Engineer: The target is a bacterial type II toxin-antitoxin system RelE/ParE family toxin: MFAVVFTRQAKEDLRRLDKPIAQRVLNKIRWLAENISNITPQPLTGPWQGVYKLRVGPYRVLYTLQTQEQQITILLIRHRSEVYKT

The starting nanobody, numbered sequentially, is: QVQLVESGGGSVQAGGSLRLSCVASGDTSSLMYMGWFRQAPGKEREGVAALIPVVDITYYADSVKGRFTVSLDNAKNTVYLQMNSLKPEDTALYYCAATKNYPPNWRSSGQYDYWGQGTQVTVSA

Structure prediction before any mutation:
């Protein structure tokens, strides 16, 4: 079972969400941690090499994996329309 | 480093109320979960209540729902456990716990990095 760590930005993103949406995001992240060993993570393309996405309705949770440490690092939580903005 | 100090334990008759406090100090902004565990003599430690400070989402064991309330005072870095309608089976050593991680199961004591010393709650019939 993987440990989950949030970056400071990911915590700020979580804080800005409506509470029901934040609960859905957190529940899906829990599911990810429980199931990451049995699924194929969906990588982002382009400049986001090494970053994966988790879909939660219209939102995307961007994360990295540290498989040796059995850790998931949550980087960002953004609406799908705002993923990849520079 | 995070340090947790509990207070507010004591003896009370069944039906009474107690409020436990847990003061957090150190790198408290890094915490993802804070909560309460309890352990009765001869029993395993069990999760009582927890909250996620950043979004104020709370969790409760079924045995305490409707009677216990967990809350956070950010200004004082203090987590409270308001315990109402206490029963003799609530008698236990109560621990404050916290972690920087997001545990898959808030009840899993092994996922919490920081622990207080515990405060005794005794409920007489």
């Amino acid at each position: 079972m993987f440990a989950v760590v949030f970056t400071r930005q990911a915590k700020e993103d979580l804080r800005r969400l409506d509470k029901p949406i934040a609960q859905r995001v957190l529940n899906k992240i829990r599911w990810l941690a429980e199931n990451i060993s049995n699924i194929t993570p969906q990588p982002l393309t382009g400049p986001w090499q090494g970053v994966y996405k988790l879909r939660v309705g219209p939102y995307r949770v961007l994360y990295t994996l540290q498989t040796q440490e059995q850790q998931i690092t949550i980087l960002l939580i953004r609406h799908r329309s705002e993923v990849y903005k520079t | 480093q995070v340090q947790l100090v509990e207070s507010g334990g004591g003896s009370v008759q069944a039906g009474g109320s107690l409020r436990l406090s847990c003061v957090a100090s150190g790198d408290t902004s890094s915490l993802m979960y804070m909560g309460w565990f309890r352990q009765a003599p001869g029993k395993e430690r069990e999760g009582v209540a927890a909250l996620i400070p950043v979004v104020d989402i709370t969790y409760y064991a079924d045995s305490v729902k409707g009677r216990f309330t967990v809350s956070l005072d950010n200004a004082k870095n203090t987590v409270y456990l308001q315990m109402n309608s206490l029963k003799p089976e609530d008698t236990a050593l109560y621990y404050c716990a916290a972690t920087k991680n997001y545990p898959p199961n808030w009840r899993s004591s092994g996922q919490y990095d920081y622990w207080g010393q515990g405060t005794q709650v005794t409920v007489s019939a």

Analyst: All structures and binding effects here are computed, not measured, and may be mistaken.

Engineer: In the binder, CDR1's M32 rests against target F6, while CDR3's P104 contacts target M1 and hydrogen-bonds through its backbone to target R30. Is M32A+P104M predicted to be favourable or unfavourable for binding?

Analyst: Strongly unfavourable. No reliable bound arrangement emerges. Alanine probably leaves target F6 uncovered, and methionine removes proline's rigidity, but either could be responsible. The starting design remains the reference.

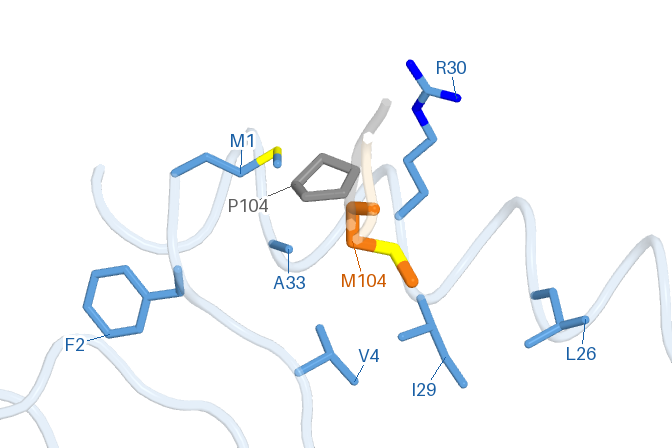
P104M near target M1, V4 and R30, with old side chains gray, new ones orange and target residues blue. These views use one predicted model apiece and draw its polar contacts as dashes; the text counts only contacts that most of the models share.

Engineer: Binder Y33 grazes target R30. CDR3's Y102 pairs backbones with target V4, nestles among V4, F6, L26, I29 and R30, and hydrogen-bonds to R30 and L26's backbone. True or false: Y33S+Y102F costs predicted binding.

Analyst: False; it gains greatly and becomes the reference. F102 keeps the backbone pairing and packing without the hydroxyl's bonds, while S33 makes no lasting contact. Binder V55 gains target A22, and P104 gains target A33. Removing bulk may let the loops settle, though neither mutation is isolated.

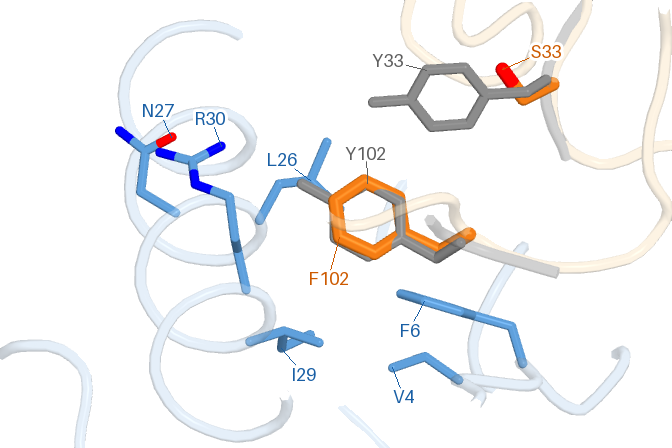
Y33S+Y102F with target V4, F6, L26 and R30.

Engineer: Binder L31 brushes target K11, and M32 lies against F6 and K11. Is L31I+M32F expected to outperform the reference?

Analyst: No, it is on par, so the reference stays. F32 covers the same target residues as methionine, suggesting that a ring fits here. I31 falls out of contact, and binder S30 loses its backbone hydrogen bond to target K11.

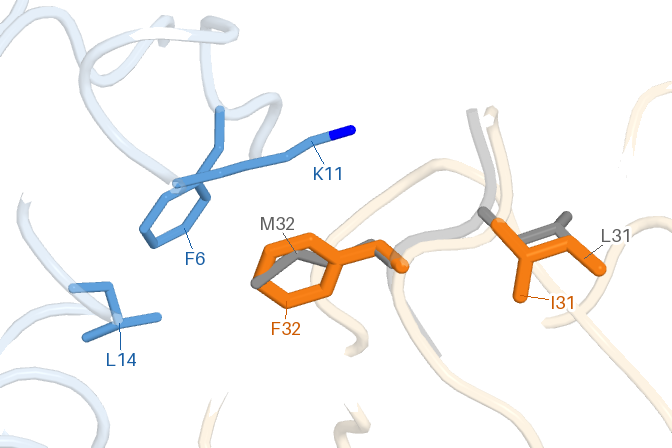
L31I+M32F beside target F6, K11 and L14.

Engineer: In the reference, S30 has that bond to target K11, with L31 alongside. What verdict would you give S30D+L31P?

Analyst: Unfavourable; predicted binding drops sharply, with no convincing placement on the target. Aspartate might seem suited to a lysine, but proline restricts the backbone and could distort CDR1.

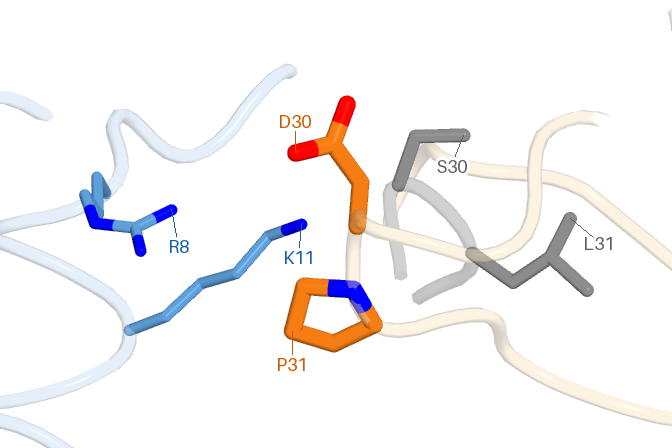
S30D+L31P overlaid on the reference pose, near target R8 and K11.

Engineer: Binder S29 skims target K11, and CDR2's Y59 skims target Q23 and L26. Is modelled binding impaired by S29D+Y59N?

Analyst: No, it's preserved, though not improved, so we keep the reference. D29 still only skims target K11, forming no salt bridge, and N59 has no consistent partner. Both positions appear peripheral.

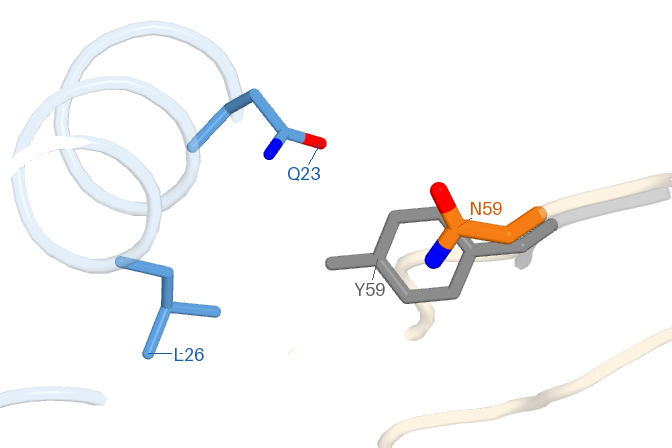
Y59N near target Q23 and L26.

Engineer: CDR2's I57 sits against target K19, A22 and Q23, with Y59 at the margin. Does I57W+Y59H do anything to predicted binding?

Analyst: Yes, it weakens it greatly. W57 moves along the target helix to Q23, L26, N27 and R30, and H59 grazes R30. Binder D56 loses its backbone bond to target K19, and F102 its pairing with target V4. Tryptophan's bulk probably displaces the binder, and new bonds elsewhere don't compensate.

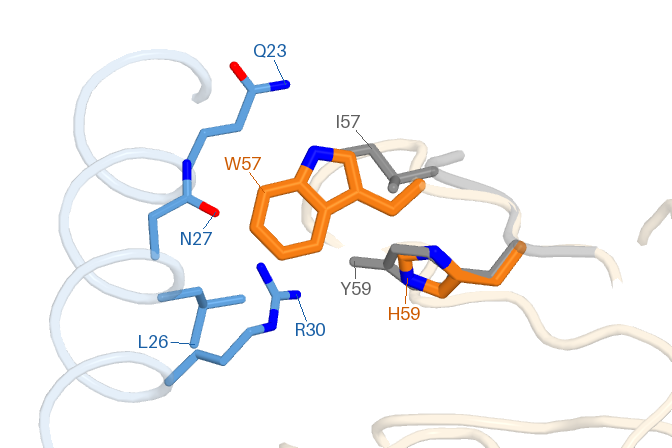
I57W+Y59H by target Q23, L26, N27 and R30, with the old binder overlaid on the new pose.

Engineer: Binder S30 bonds to target K11, and P104 contacts target M1, V4, R30 and A33. Is S30Y+P104E favourable or unfavourable in the predictions?

Analyst: Very unfavourable, with no trustworthy complex. Despite target R30 nearby, glutamate would bring charge into a largely nonpolar patch. Tyrosine might also crowd CDR1.

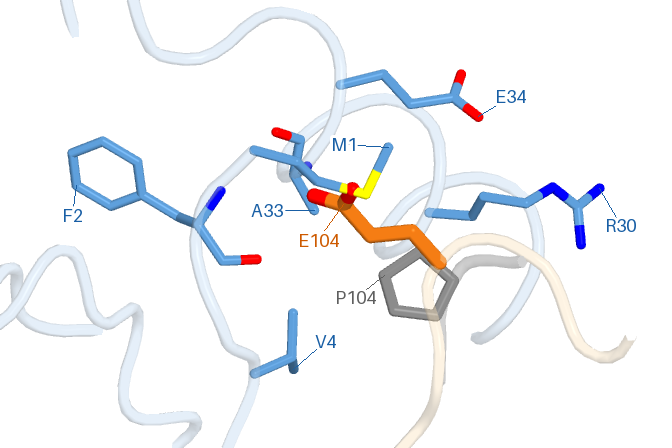
P104E overlaid on the reference pose, among target M1, V4, R30 and A33.

Engineer: Binder I57 contacts target K19, A22 and Q23, while F102 fills the pocket of target V4, F6, L26, I29 and R30. True or false: I57M+F102E is expected to lose binding.

Analyst: True, heavily; no dependable binding mode appears. Burying a carboxylate among hydrophobic side chains is the likelier cause, which leaves methionine's effect unknown.

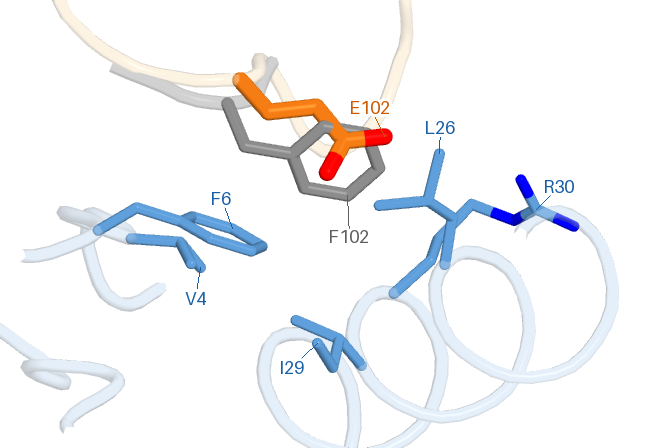
F102E overlaid on the reference pose, among target V4, F6, L26 and I29.

Engineer: Binder M32 touches target F6 and K11, and P104 touches target M1, V4, R30 and A33. Is it correct that M32F+P104V outperforms the reference?

Analyst: Correct; predicted binding improves, making this the reference. F32 also reaches target L14. V104 keeps proline's partners and forms a backbone hydrogen bond to target R30. Binder D56 gains a salt bridge with target K19, while S30 loses its bond. Better nonpolar coverage may explain it, but M32F was neutral alongside L31I, so the ring can't take sole credit.

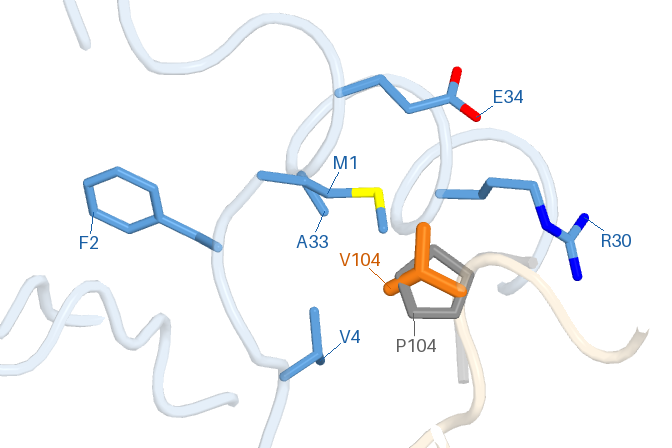
P104V with target M1, V4, R30 and A33.

Engineer: In CDR2, V54 leans on target L14 and R15, and I57 on target K19, A22 and Q23. What is the verdict on V54I+I57Y?

Analyst: Unfavourable; computed binding falls steeply. I54 trades target L14 for K11 and a backbone bond to K19. Y57 keeps target Q23 and hydrogen-bonds to N27, but leaves K19 and A22. Binder D56 loses both its backbone bond and salt bridge to target K19. The larger residues seem to push CDR2 out of place.

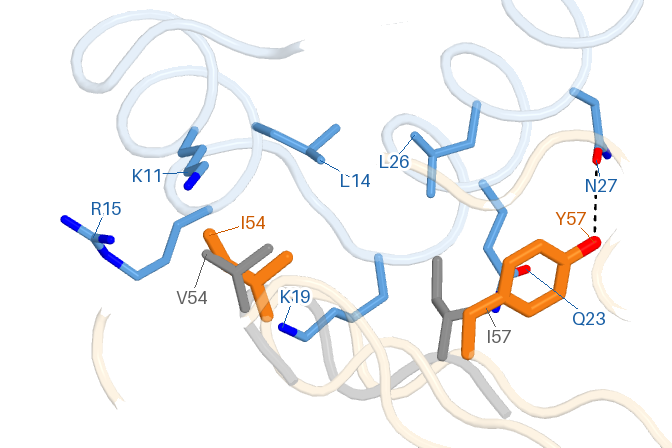
V54I+I57Y along target K11, R15, K19, Q23 and N27.

Engineer: The reference's D56 holds target K19 in both those ways, and CDR3's N101 lightly touches target A3, V4 and V5. Does D56G+N101R impair predicted binding?

Analyst: No, it's about level, and the reference stands. G56 retains the backbone bond, and R101 stays marginal. The salt bridge looks dispensable, perhaps because exposed charges are already well hydrated.

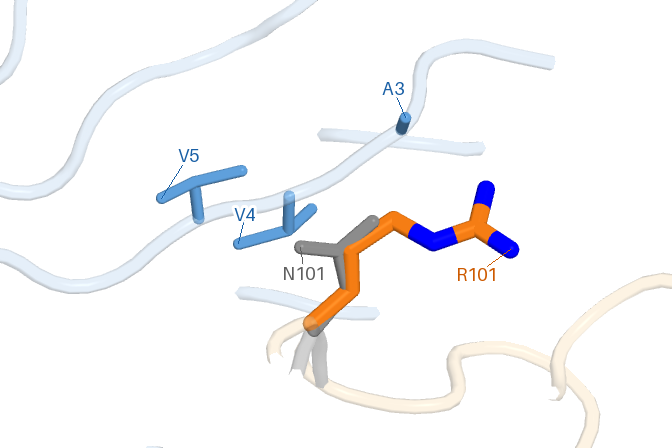
N101R beside target A3, V4 and V5.

Engineer: Binder F32 covers target F6, K11 and L14, and D56 still engages target K19. Does F32I+D56I affect binding at all?

Analyst: Yes, it is predicted to weaken it. I32 reaches only target K11, and binder V104 loses target V4, although I52 picks up target L26. I56 keeps the backbone bond without the salt bridge, as glycine did harmlessly, so I suspect the lost packing at 32.

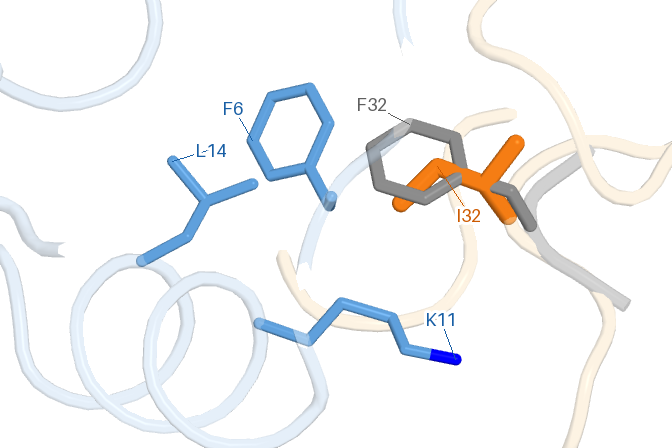
F32I near target F6, K11 and L14.

Engineer: Binder S30 now just brushes target K11, while F32 spans F6, K11 and L14. Would you expect S30E+F32P to be favourable or unfavourable?

Analyst: Markedly unfavourable; the prediction finds no credible complex. Proline lacks phenylalanine's reach and may bend CDR1, though glutamate could contribute too.

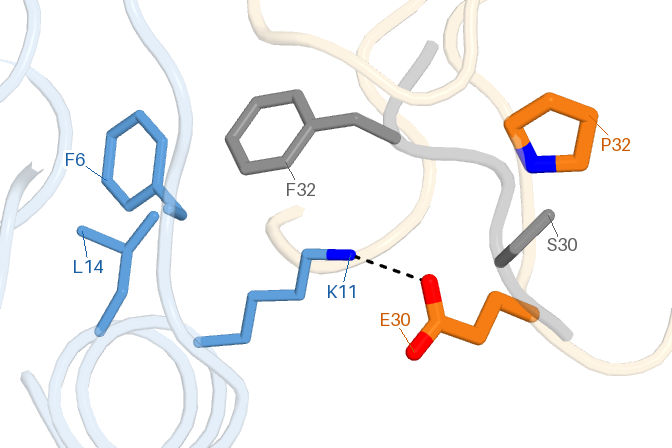
S30E+F32P near target F6, K11 and L14.

Engineer: Binder F102 occupies its pocket beside target V4, and V104 contacts target M1, V4, R30 and A33, with a backbone bond to R30. True or false: F102Y+V104Y sacrifices predicted binding.

Analyst: False; it gains, and this is the new reference. Y102 keeps the pairing with target V4 and hydrogen-bonds to L26's backbone. Y104 extends to target F2 and E34, bonding to F2's backbone. Rings that cover nonpolar surface and satisfy backbone groups plausibly outweigh the losses, which include binder D56's salt bridge and the backbone bond to target R30.

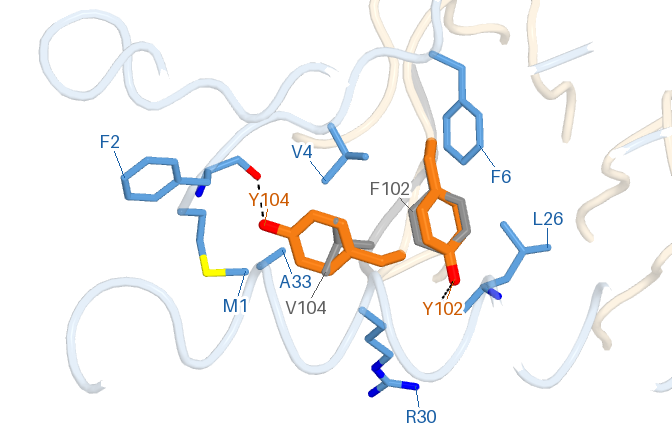
F102Y+V104Y with target M1, F2, V4, F6 and L26.

Engineer: Binder I57 lies on target K19, A22 and Q23. Y102 contacts target V4, F6, L26 and I29, bonding to the backbones of V4 and L26. Does I57Y+Y102W beat the reference in modelled binding?

Analyst: No, it underperforms badly. W102 keeps the pairing and packing but not the bond to target L26. Y57 bonds to the backbones of target K19 and Q23, yet binder F32 loses target L14, V55 loses A22, and D56 loses K19. Both rings may be too bulky.

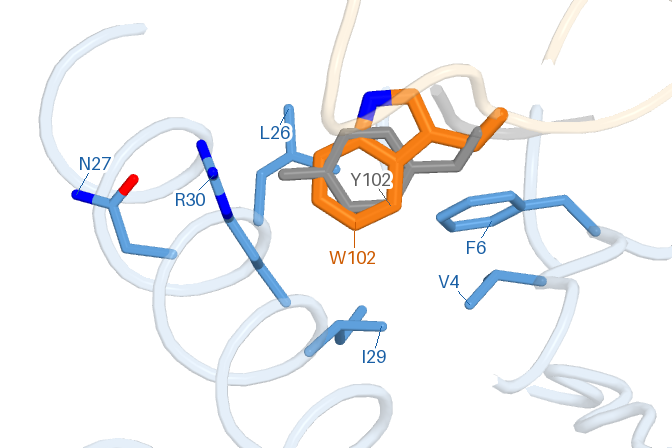
Y102W among target V4, F6, L26, I29 and R30.

Engineer: Binder F32 rests on target F6, K11 and L14, and Y102 bonds to target L26. What is your verdict on F32Y+Y102F?

Analyst: Unfavourable; predicted binding goes far down, and the binder finds no reliable position. Phenylalanine served well at 102 earlier, so suspicion falls on Y32, whose hydroxyl may be unsatisfied against target F6 and L14.

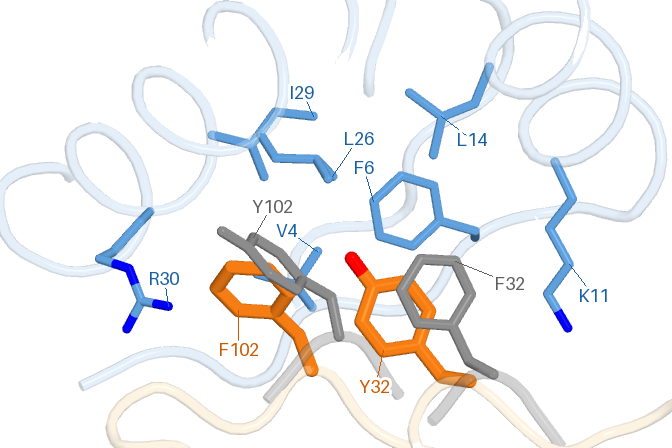
F32Y+Y102F with target F6, K11, L14 and L26.

Engineer: Binder F32 has those same partners, and Y104 covers target M1, F2, V4, R30, A33 and E34, bonding to F2's backbone. Is computed binding impaired by F32M+Y104F?

Analyst: Yes, impaired. M32 misses target L14. F104 gains target I29 but gives up F2, A33, E34 and the hydrogen bond. CDR1 adds backbone bonds to target K11, while CDR2 loosens from K19 and A22. The hydroxyl may help seat residue 104, though the mutations can't be separated.

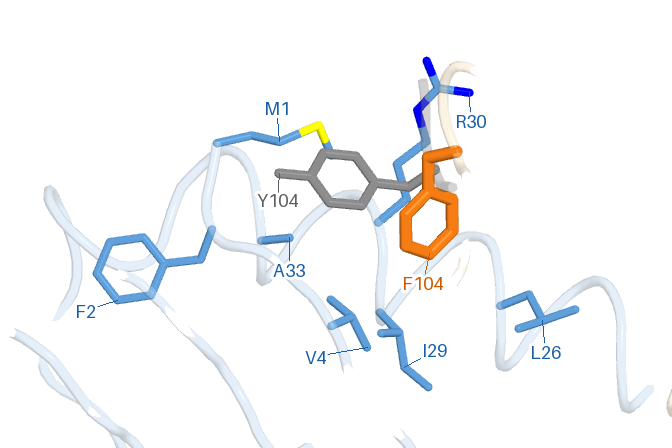
Y104F near target M1, F2, V4, I29 and R30.

Engineer: Binder Y102 sits among target V4, F6, L26 and I29, while CDR3's N105 has no persistent contact. Does Y102L+N105R change predicted binding?

Analyst: Yes, it weakens it severely. L102 retains the pairing with target V4 but loses F6 and the bond to L26. R105 finds no partner, and binder Y104 swaps its bond to target F2 for one to E34. Leucine probably underfills the pocket.

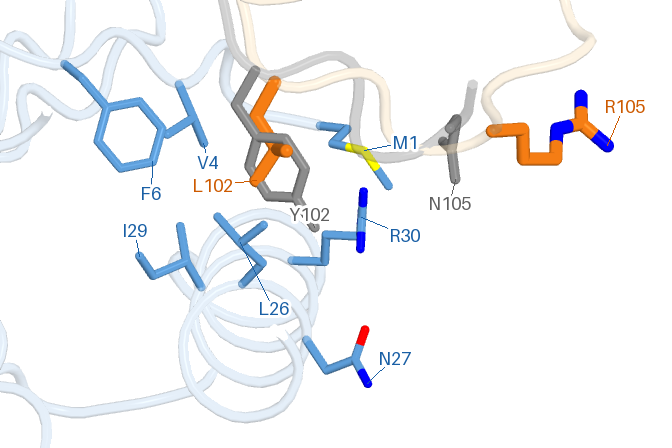
Y102L+N105R with target V4, F6, L26 and I29.

Engineer: Binder V54 touches target R15, and Y102 bonds to the backbones of target V4 and L26. Is V54F+Y102W predicted to be favourable or unfavourable?

Analyst: Highly unfavourable. F54 spreads over target K11, L14 and R15, while binder F32 loses L14, suggesting competition for space. W102 stays in the pocket but loses both hydrogen bonds, and binder V55 leaves target A22. Crowding again seems likely.

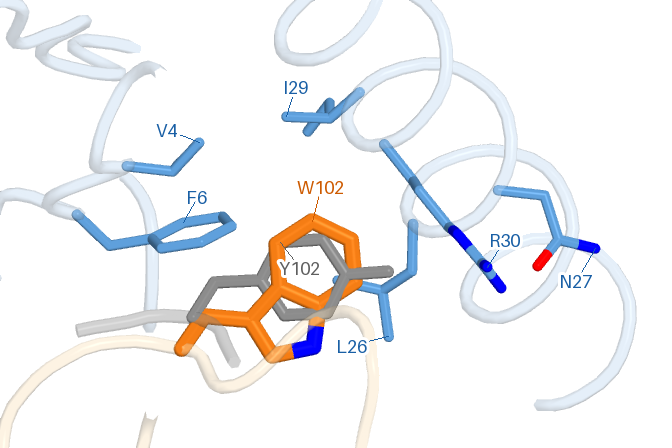
Y102W beside target V4, F6, L26 and I29.

Engineer: Which design comes out best?

Analyst: The F102Y+V104Y mutant, which differs from the start by M32F+Y33S+P104Y. It has a confidently modelled interface and far better predicted binding. Its sequence is: QVQLVESGGGSVQAGGSLRLSCVASGDTSSLFSMGWFRQAPGKEREGVAALIPVVDITYYADSVKGRFTVSLDNAKNTVYLQMNSLKPEDTALYYCAATKNYPYNWRSSGQYDYWGQGTQVTVSA

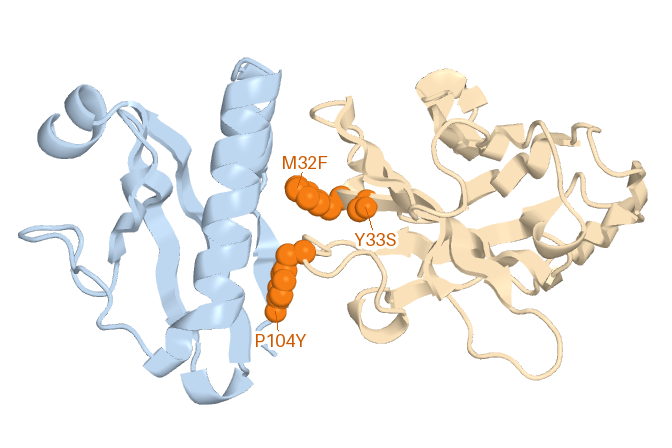
The final complex, target pale blue and binder pale orange, with side chains that differ from the start as orange spheres.

Engineer: What does this target want from a binder?

Analyst: The predictions favour aromatic rings on the nonpolar surface between its first strand and helices. Binder 102 suits tyrosine or phenylalanine, pairing backbones with target V4 and packing against F6, L26 and I29. Tyrosine at 104 covers target M1 through A33's neighbourhood and bonds to F2's backbone, while phenylalanine at 32 covers target F6, K11 and L14.

In CDR2, they favour compact hydrophobics, V54, V55 and I57, along the target stretch from L14 to Q23, with binder 56 offering its backbone to target K19. Its charge appears optional, and binder 29, 59 and 101 tolerate some change.

They disfavour glutamate at binder 102 or 104, tryptophan or leucine at 102, larger residues at 54 and 57, proline in CDR1, and alanine, isoleucine or tyrosine at 32. Every mutant carries paired mutations, so these individual preferences remain inferences.